Target: enolase-phosphatase E1 from Clastoptera arizonana, possibly a single domain of it.

Target sequence: MLNYAKYKCVFDLYFSIYDDVEPCLQKWKNLGKSICVYSSGSVQAQKLLFGKTEKGNLLPLFSAYFDTNVGQKIESKSYTRIAQKLNCQPKDILFLTDVSKEARAAAEAGLQAVLLSRPGNAPLSSQDYKDFLVISNFNELNVL

Starting nanobody, numbered sequentially along the chain: EVQLVESGGGLVQAGGSLRLSCVASGIIFSRNFMAWYRQPPGNERDWVATIVRRGTVYADSVKGRFTVSRDNAKNTLYLQMNSLEPEDTATYYCWDDSNKIWGQGTLVTVSS

The two are predicted to dock like this:
Amino acid sequence: MLNYAKYKCVFDLYFSIYDDVEPCLQKWKNLGKSICVYSSGSVQAQKLLFGKTEKGNLLPLFSAYFDTNVGQKIESKSYTRIAQKLNCQPKDILFLTDVSKEARAAAEAGLQAVLLSRPGNAPLSSQDYKDFLVISNFNELNVL
Amino acid sequence: EVQLVESGGGLVQAGGSLRLSCVASGIIFSRNFMAWYRQPPGNERDWVATIVRRGTVYADSVKGRFTVSRDNAKNTLYLQMNSLEPEDTATYYCWDDSNKIWGQGTLVTVSS
Repeated sequence: MLNYAKYKCVFDLYFSIYDDVEPCLQKWKNLGKSICVYSSGSVQAQKLLFGKTEKGNLLPLFSAYFDTNVGQKIESKSYTRIAQKLNCQPKDILFLTDVSKEARAAAEAGLQAVLLSRPGNAPLSSQDYKDFLVISNFNELNVL
Repeated sequence: EVQLVESGGGLVQAGGSLRLSCVASGIIFSRNFMAWYRQPPGNERDWVATIVRRGTVYADSVKGRFTVSRDNAKNTLYLQMNSLEPEDTATYYCWDDSNKIWGQGTLVTVSS
């Protein structure tokens, strides 16, 4: 089980379109988790989207924002830089993505990566299921 | 090199509709953040709408009247504008936030 006192949660912005995401982020914040965004969209674009959601302004949920200025999402060095900027060990960062190459890059840097298998996404490989925890929505993740 | 070309602007009476297109030459990824901005005469460029995958968000002034969409097979971003008002008069720009590229703009004039 994840140690809630040691984890920072990082996820890509477009997950916010799914109904399970906002309630789970509220719950995790209430448990004391630090929630961060890492997306190919600029920090400005991220703030526009999160500031005008159907659930209202979600910006208060987030502690930090990263875009490709820190590096590409498929490069392990990007995740090393994120851990440095967050002033924590890579092993204390939970990274949520639906892209196998991103999960592998994060894991190479020492992050704990979880793969999302969302409806309509391309199938994940059998190796992905062997190498990572695979969930279909954020509710399946037991964050303590 | 990626270029964005807007079209579909013109003169329209208040209450009318227009559909703008933004065609990309080059590669548009389905995960790219794409947006519409507009610049009213003599004013700064204002954000109108953003789309990423199927997620959309709109400026309050256009919500319910404008719809942004994309057709990834055609590398095209659309803005359907309904119930147009004179205050919607502006040059409309397509923005690829992921690649940091502006289009050339298309002028929309809404007459009373």

Every structure and binding outcome described here is a computed prediction, and none is measured.

## Mutant 1: V52F/G55R

With V52F/G55R in CDR2, modelled binding rises over the starting design. V52 reaches only target Y14, whereas the phenylalanine ring also covers L13 and L49. R55 lies against target F50, where glycine merely grazes I17. Wider hydrophobic coverage probably helps, though the two substitutions are not separated. This mutant becomes the template, the best design so far and the base for further substitutions.

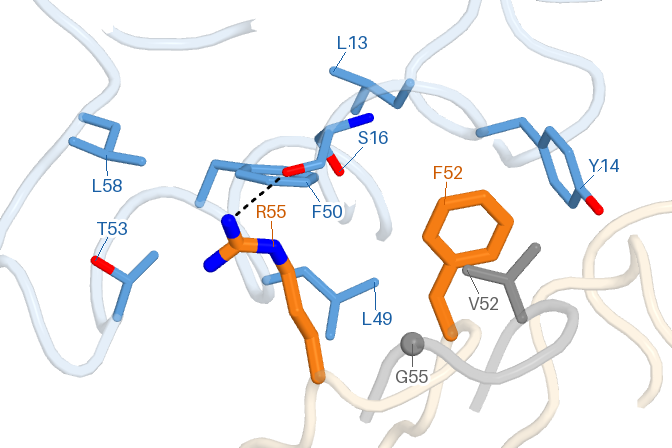
V52F/G55R near target L13, Y14, L49 and F50, with old side chains gray, new ones orange and target residues blue. Throughout, dashed lines are the polar contacts of just the one model drawn; the text follows the consensus of the predictions, so the two can differ.

## Mutant 2: R54N/R55I

Once R54N/R55I is in CDR2, predicted affinity is about unchanged. Position 54 gives up a hydrogen bond to the backbone of target I17, and position 55 moves from target F50 to Y14 and I17. Neither arginine appears essential, and the template stays.

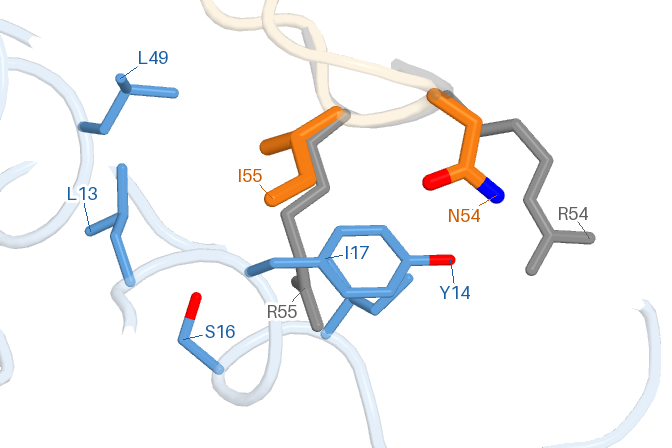
R54N/R55I near target Y14 and I17, with the old binder laid onto the new pose.

## Mutant 3: F33I/K100R

With F33I/K100R in place, the model has the target engaged better than by the template. In CDR1, isoleucine keeps the contacts with target L13, A45 and L49 but drops G41 and Q46. In CDR3, K100 only brushes the target's S40–S42 loop. Arginine, with its broad charged tip, hydrogen-bonds to the S40 backbone, rests on S42 and forms a salt bridge with target D67. Either substitution could contribute, and both are carried forward.

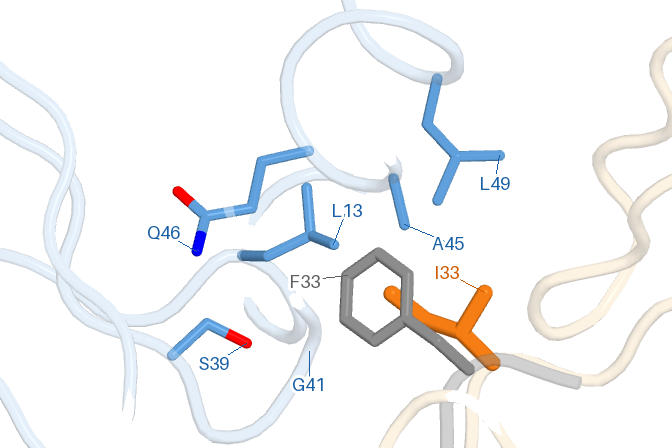
F33I among target L13, G41, A45, Q46 and L49.

## Mutant 4: R53D

In the R53D mutant, predicted recognition of the target is better. This CDR2 position loses its hydrogen bond and packing with target Y14 and keeps only I17, while binder R31 gains a hydrogen bond to target N121. The contacts at 53 do not explain the gain; removing a positive charge from an arginine-rich surface may help R31 settle. D53 joins the template.

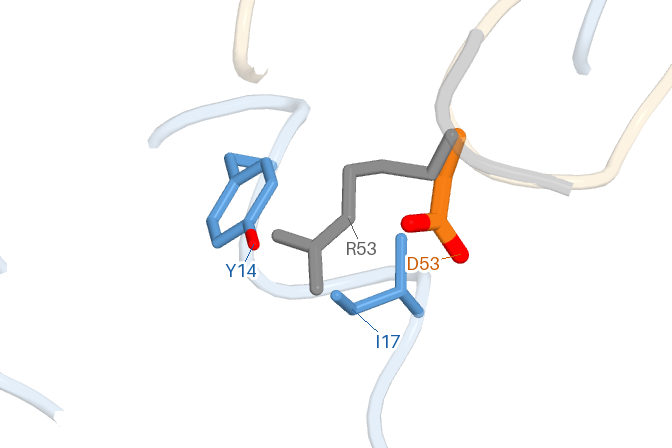
R53D beside target Y14 and I17.

## Mutant 5: R31H

R31H goes into CDR1, and binding drops, per the model. Arginine lies along target Y14 and reaches on to a salt bridge with target D98 and a hydrogen bond with N121. Histidine holds Y14 and hydrogen-bonds to it, but is shorter and mostly uncharged, and loses the other partners. Reach and charge both seem to matter, so R31 stays.

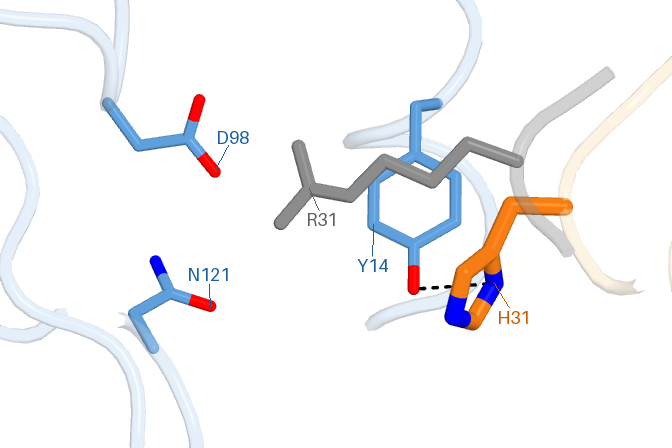
R31H with target Y14, D98 and N121.

## Mutant 6: R31Y/F52W

Once R31Y/F52W is in the sequence, computed affinity is lower. Tyrosine scarcely reaches target Y14 and loses target D98 and N121. Tryptophan covers the same L13, Y14, I17 and L49 as phenylalanine, while binder I33 slips off L13. Losing R31 is a likely cost, as in R31H, but the larger ring may also crowd the site. Neither is kept.

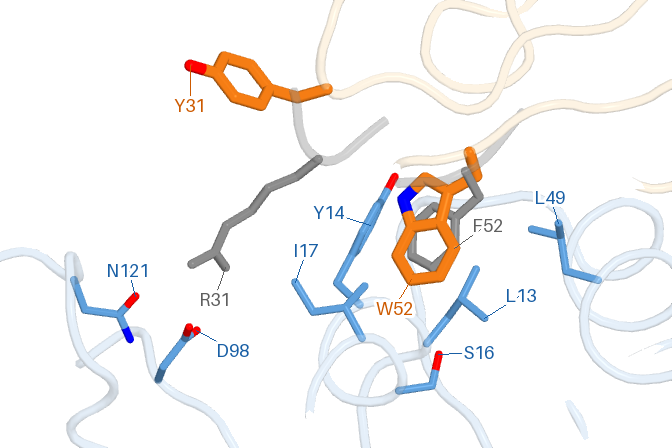
R31Y/F52W with target L13, Y14, I17, L49, D98 and N121.

## Mutant 7: R31Y/D97Y

With R31Y/D97Y, predicted engagement is far worse than the template's, and the model cannot place the binder reliably. In the template, D97 of CDR3 hydrogen-bonds to both the side chain and backbone of target S42, a job suited to a small carboxylate. Replacing it with a bulky ring while also removing R31 plausibly releases two polar anchors at once. The pair is dropped.

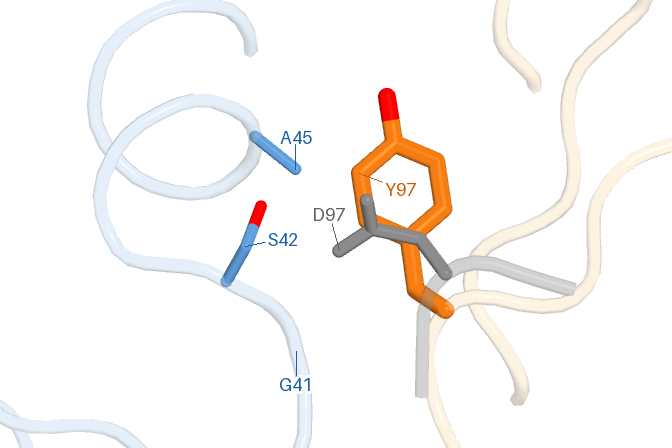
D97Y near target G41, S42 and A45, with the mutant laid onto the template's pose.

## Mutant 8: F52T

In the F52T mutant, modelled recognition is far poorer. Threonine keeps target L49 but loses L13, Y14 and I17. The damage spreads, as binder I33 leaves L13 and R31 loses target D98 and N121. A small polar side chain apparently cannot span this hydrophobic patch or support the neighboring contacts. F52 stays.

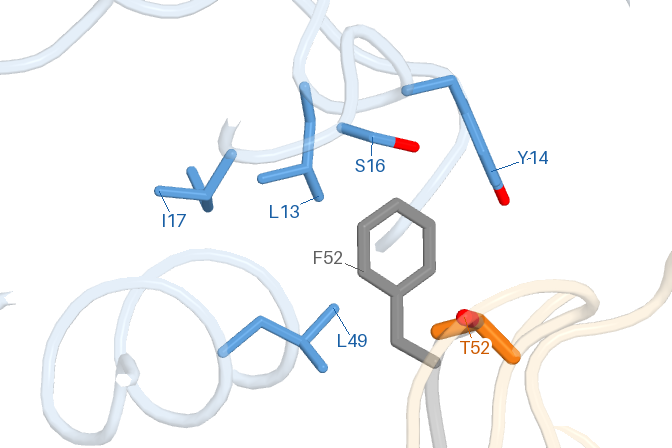
F52T facing target L13, Y14, I17 and L49.

## Mutant 9: D53F/V57L

D53F/V57L goes into CDR2, and binding holds roughly steady, per the model. F53 adds target Y14 to the I17 contact, and L57 adds L49 to L48 and K52. Binder R31 loses its hydrogen bond to target N121. The extra hydrophobic contact brings no net gain, and position 53 does not seem to require a negative charge. The template is unchanged.

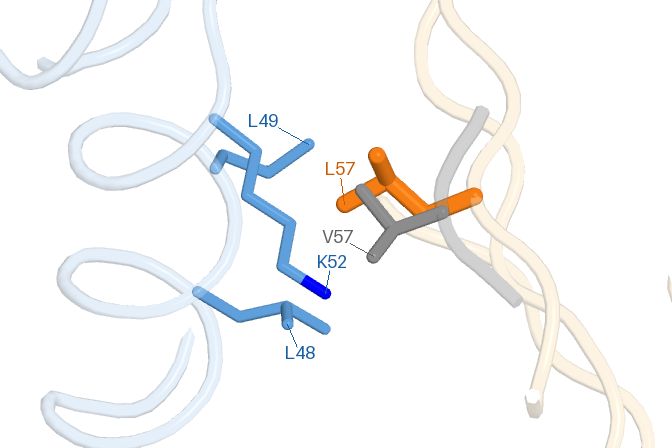
V57L against target L48, L49 and K52.

## Mutant 10: I33F

Once I33F restores the starting residue, predicted affinity is lower. The ring regains target G41 and Q46 on top of L13, A45 and L49, while binder R31 loses target N121. Touching more residues is no advantage here, perhaps because the ring fits less comfortably. This isolates position 33 and shows that isoleucine is favored in the present template, so it stays.

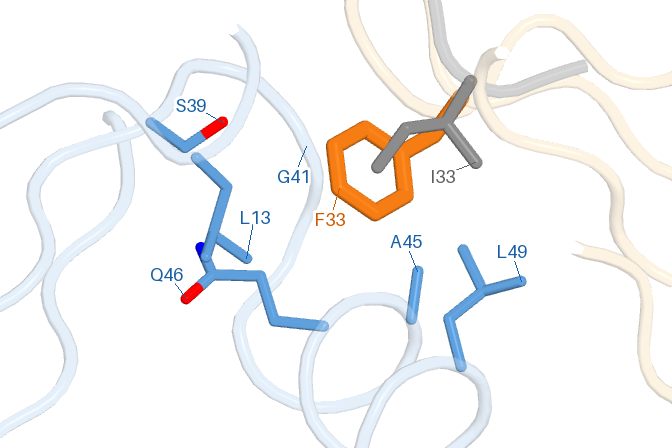
I33F among target L13, G41, A45, Q46 and L49.

## Mutant 11: S98G/R100E

With S98G/R100E in CDR3, the target is predicted to be engaged far worse than by the template. Glutamate makes no lasting contact, forfeiting arginine's hold on target S40, S42 and D67. Position 98 only skims the loop as either serine or glycine. A negative charge near target D67 is the likelier cause, although glycine could also loosen CDR3. Both are discarded.

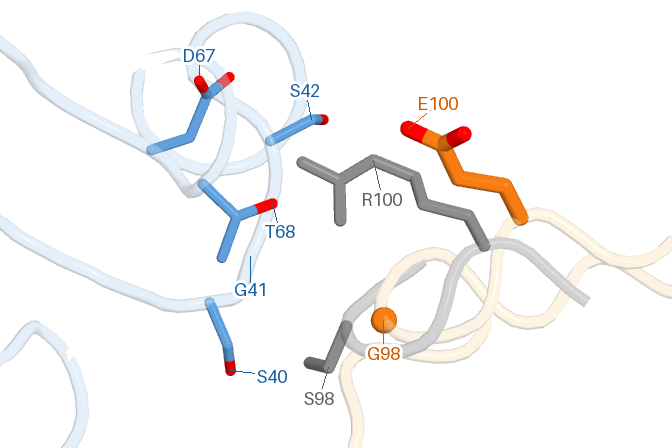
S98G/R100E near target S40, G41, S42 and D67.

## Mutant 12: I33M/D97T

In the I33M/D97T mutant, computed recognition is far poorer, and no dependable binding arrangement emerges. Flexible methionine replaces the branched side chain on target L13, A45 and L49, and threonine removes the carboxylate that holds target S42. Both mutants that replace D97 lose a reliable pose, which suggests it is an anchor, but each carries a second substitution. The template stands.

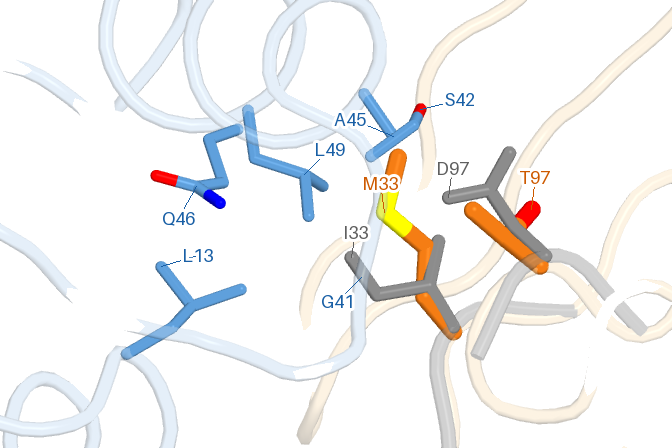
I33M/D97T near target L13, S42, A45 and L49, with the mutant laid onto the template's pose.

## Mutant 13: I28D/S98D

With I28D/S98D introduced, binding rises, per the model. Where serine barely meets the target, binder D98 rests on target S40 and hydrogen-bonds to it and to the G41 backbone. A carboxylate suits this loop's hydroxyl and backbone amide groups. Position 28 in CDR1 has no persistent contact before or after, so S98D is the more plausible contributor, though it is not tested alone. Both enter the template.

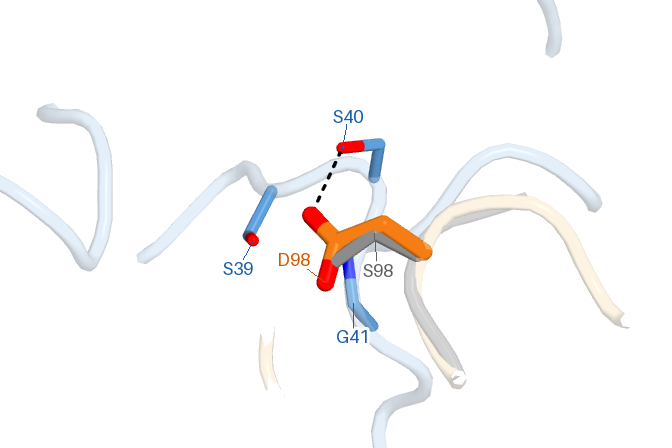
S98D beside target S39, S40 and G41.

## Mutant 14: D98L

Once D98L is in the binder, expected affinity is lower. Leucine still rests on target S40, but its side chain cannot hydrogen-bond, and the bonds to S40 and G41 disappear. Binder R100 also loses its salt bridge with target D67. This loop appears to reward polar pairing over packing alone, so aspartate stays.

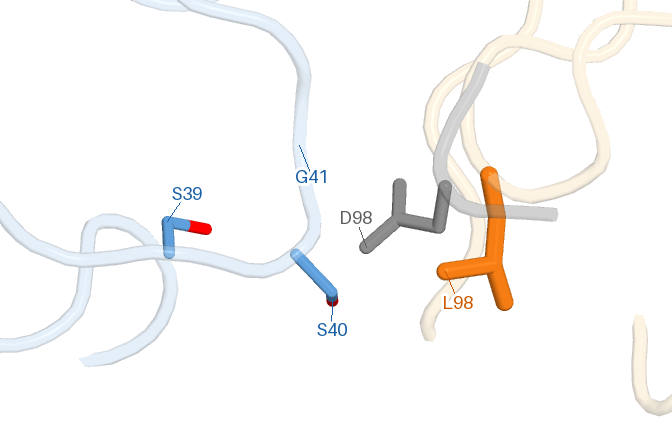
D98L beside target S39, S40 and G41.

## Mutant 15: T50I

With T50I in CDR2, modelled engagement is about as good as the template's. Isoleucine adds target L49 to threonine's contact with L48. Meanwhile binder V57 trades L48 for L49, binder D60 gains a salt bridge with target K52, and R31 loses target N121. The shifts seem to cancel, and T50 is retained.

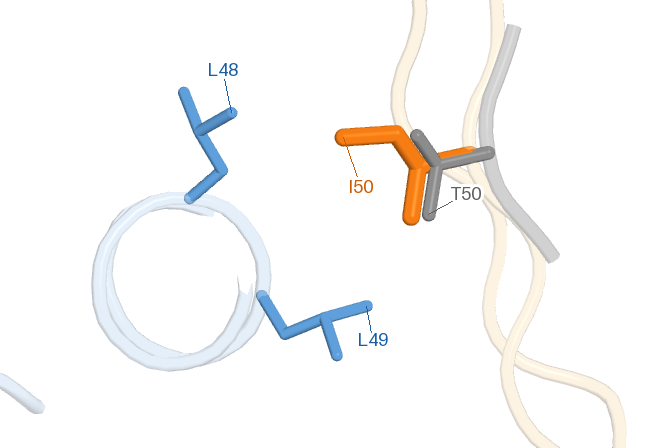
T50I against target L48 and L49.

## Mutant 16: I33Q

In the I33Q mutant, predicted recognition is far poorer. Glutamine touches the same target L13, A45 and L49 as isoleucine, so the list of partners does not explain the drop. The likely cost is burying a polar amide among nonpolar side chains that offer it no hydrogen bonds. I33 stays.

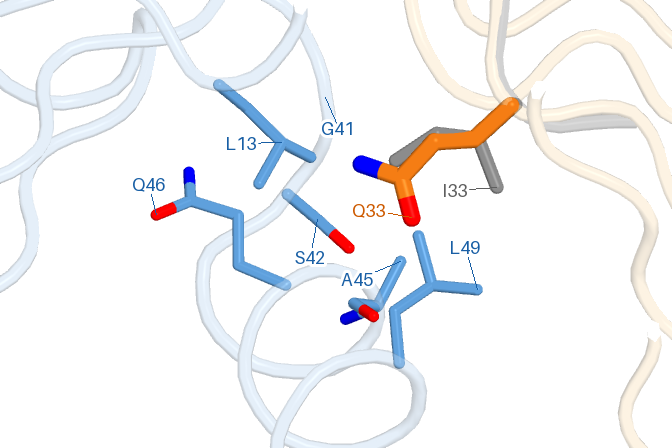
I33Q among target L13, A45 and L49.

## Resulting design

The best design is mutant 13, which carries I28D/F33I/V52F/R53D/G55R/S98D/K100R relative to the start. It is predicted to bind far better than the starting nanobody, with a confidently modelled interface.

Sequence: EVQLVESGGGLVQAGGSLRLSCVASGIDFSRNIMAWYRQPPGNERDWVATIFDRRTVYADSVKGRFTVSRDNAKNTLYLQMNSLEPEDTATYYCWDDDNRIWGQGTLVTVSS

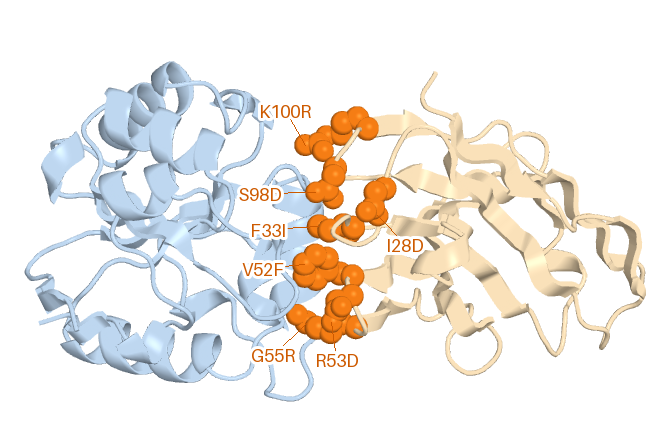
The whole complex, with the target pale blue, the binder pale orange and side chains that differ from the start as orange spheres.

## What the target wants

The predictions favor a well-fitted hydrophobic core flanked by polar anchors. Binder F52 spans target L13, Y14, I17 and L49, and the compact, nonpolar I33 sits on L13, A45 and L49. Binder W47, T50 and V57 extend this surface over target L48.

On one side, a long, positive R31 reaches past target Y14 to target D98 and N121. On the other, binder aspartates at 97 and 98 hydrogen-bond to the target's S40–S42 loop, and R100 pairs with target D67. The evidence for D97 and R100 comes only from double mutants.

The predictions disfavor a small polar residue at 52, phenylalanine or glutamine at 33, histidine at 31, leucine at 98 and arginine at 53. Tyrosine at 31, replacement of D97 and an acid at 100 also look risky. Binder positions 50, 53, 54, 55 and 57 tolerate the hydrophobic or neutral substitutions tried, but these bring no predicted gain.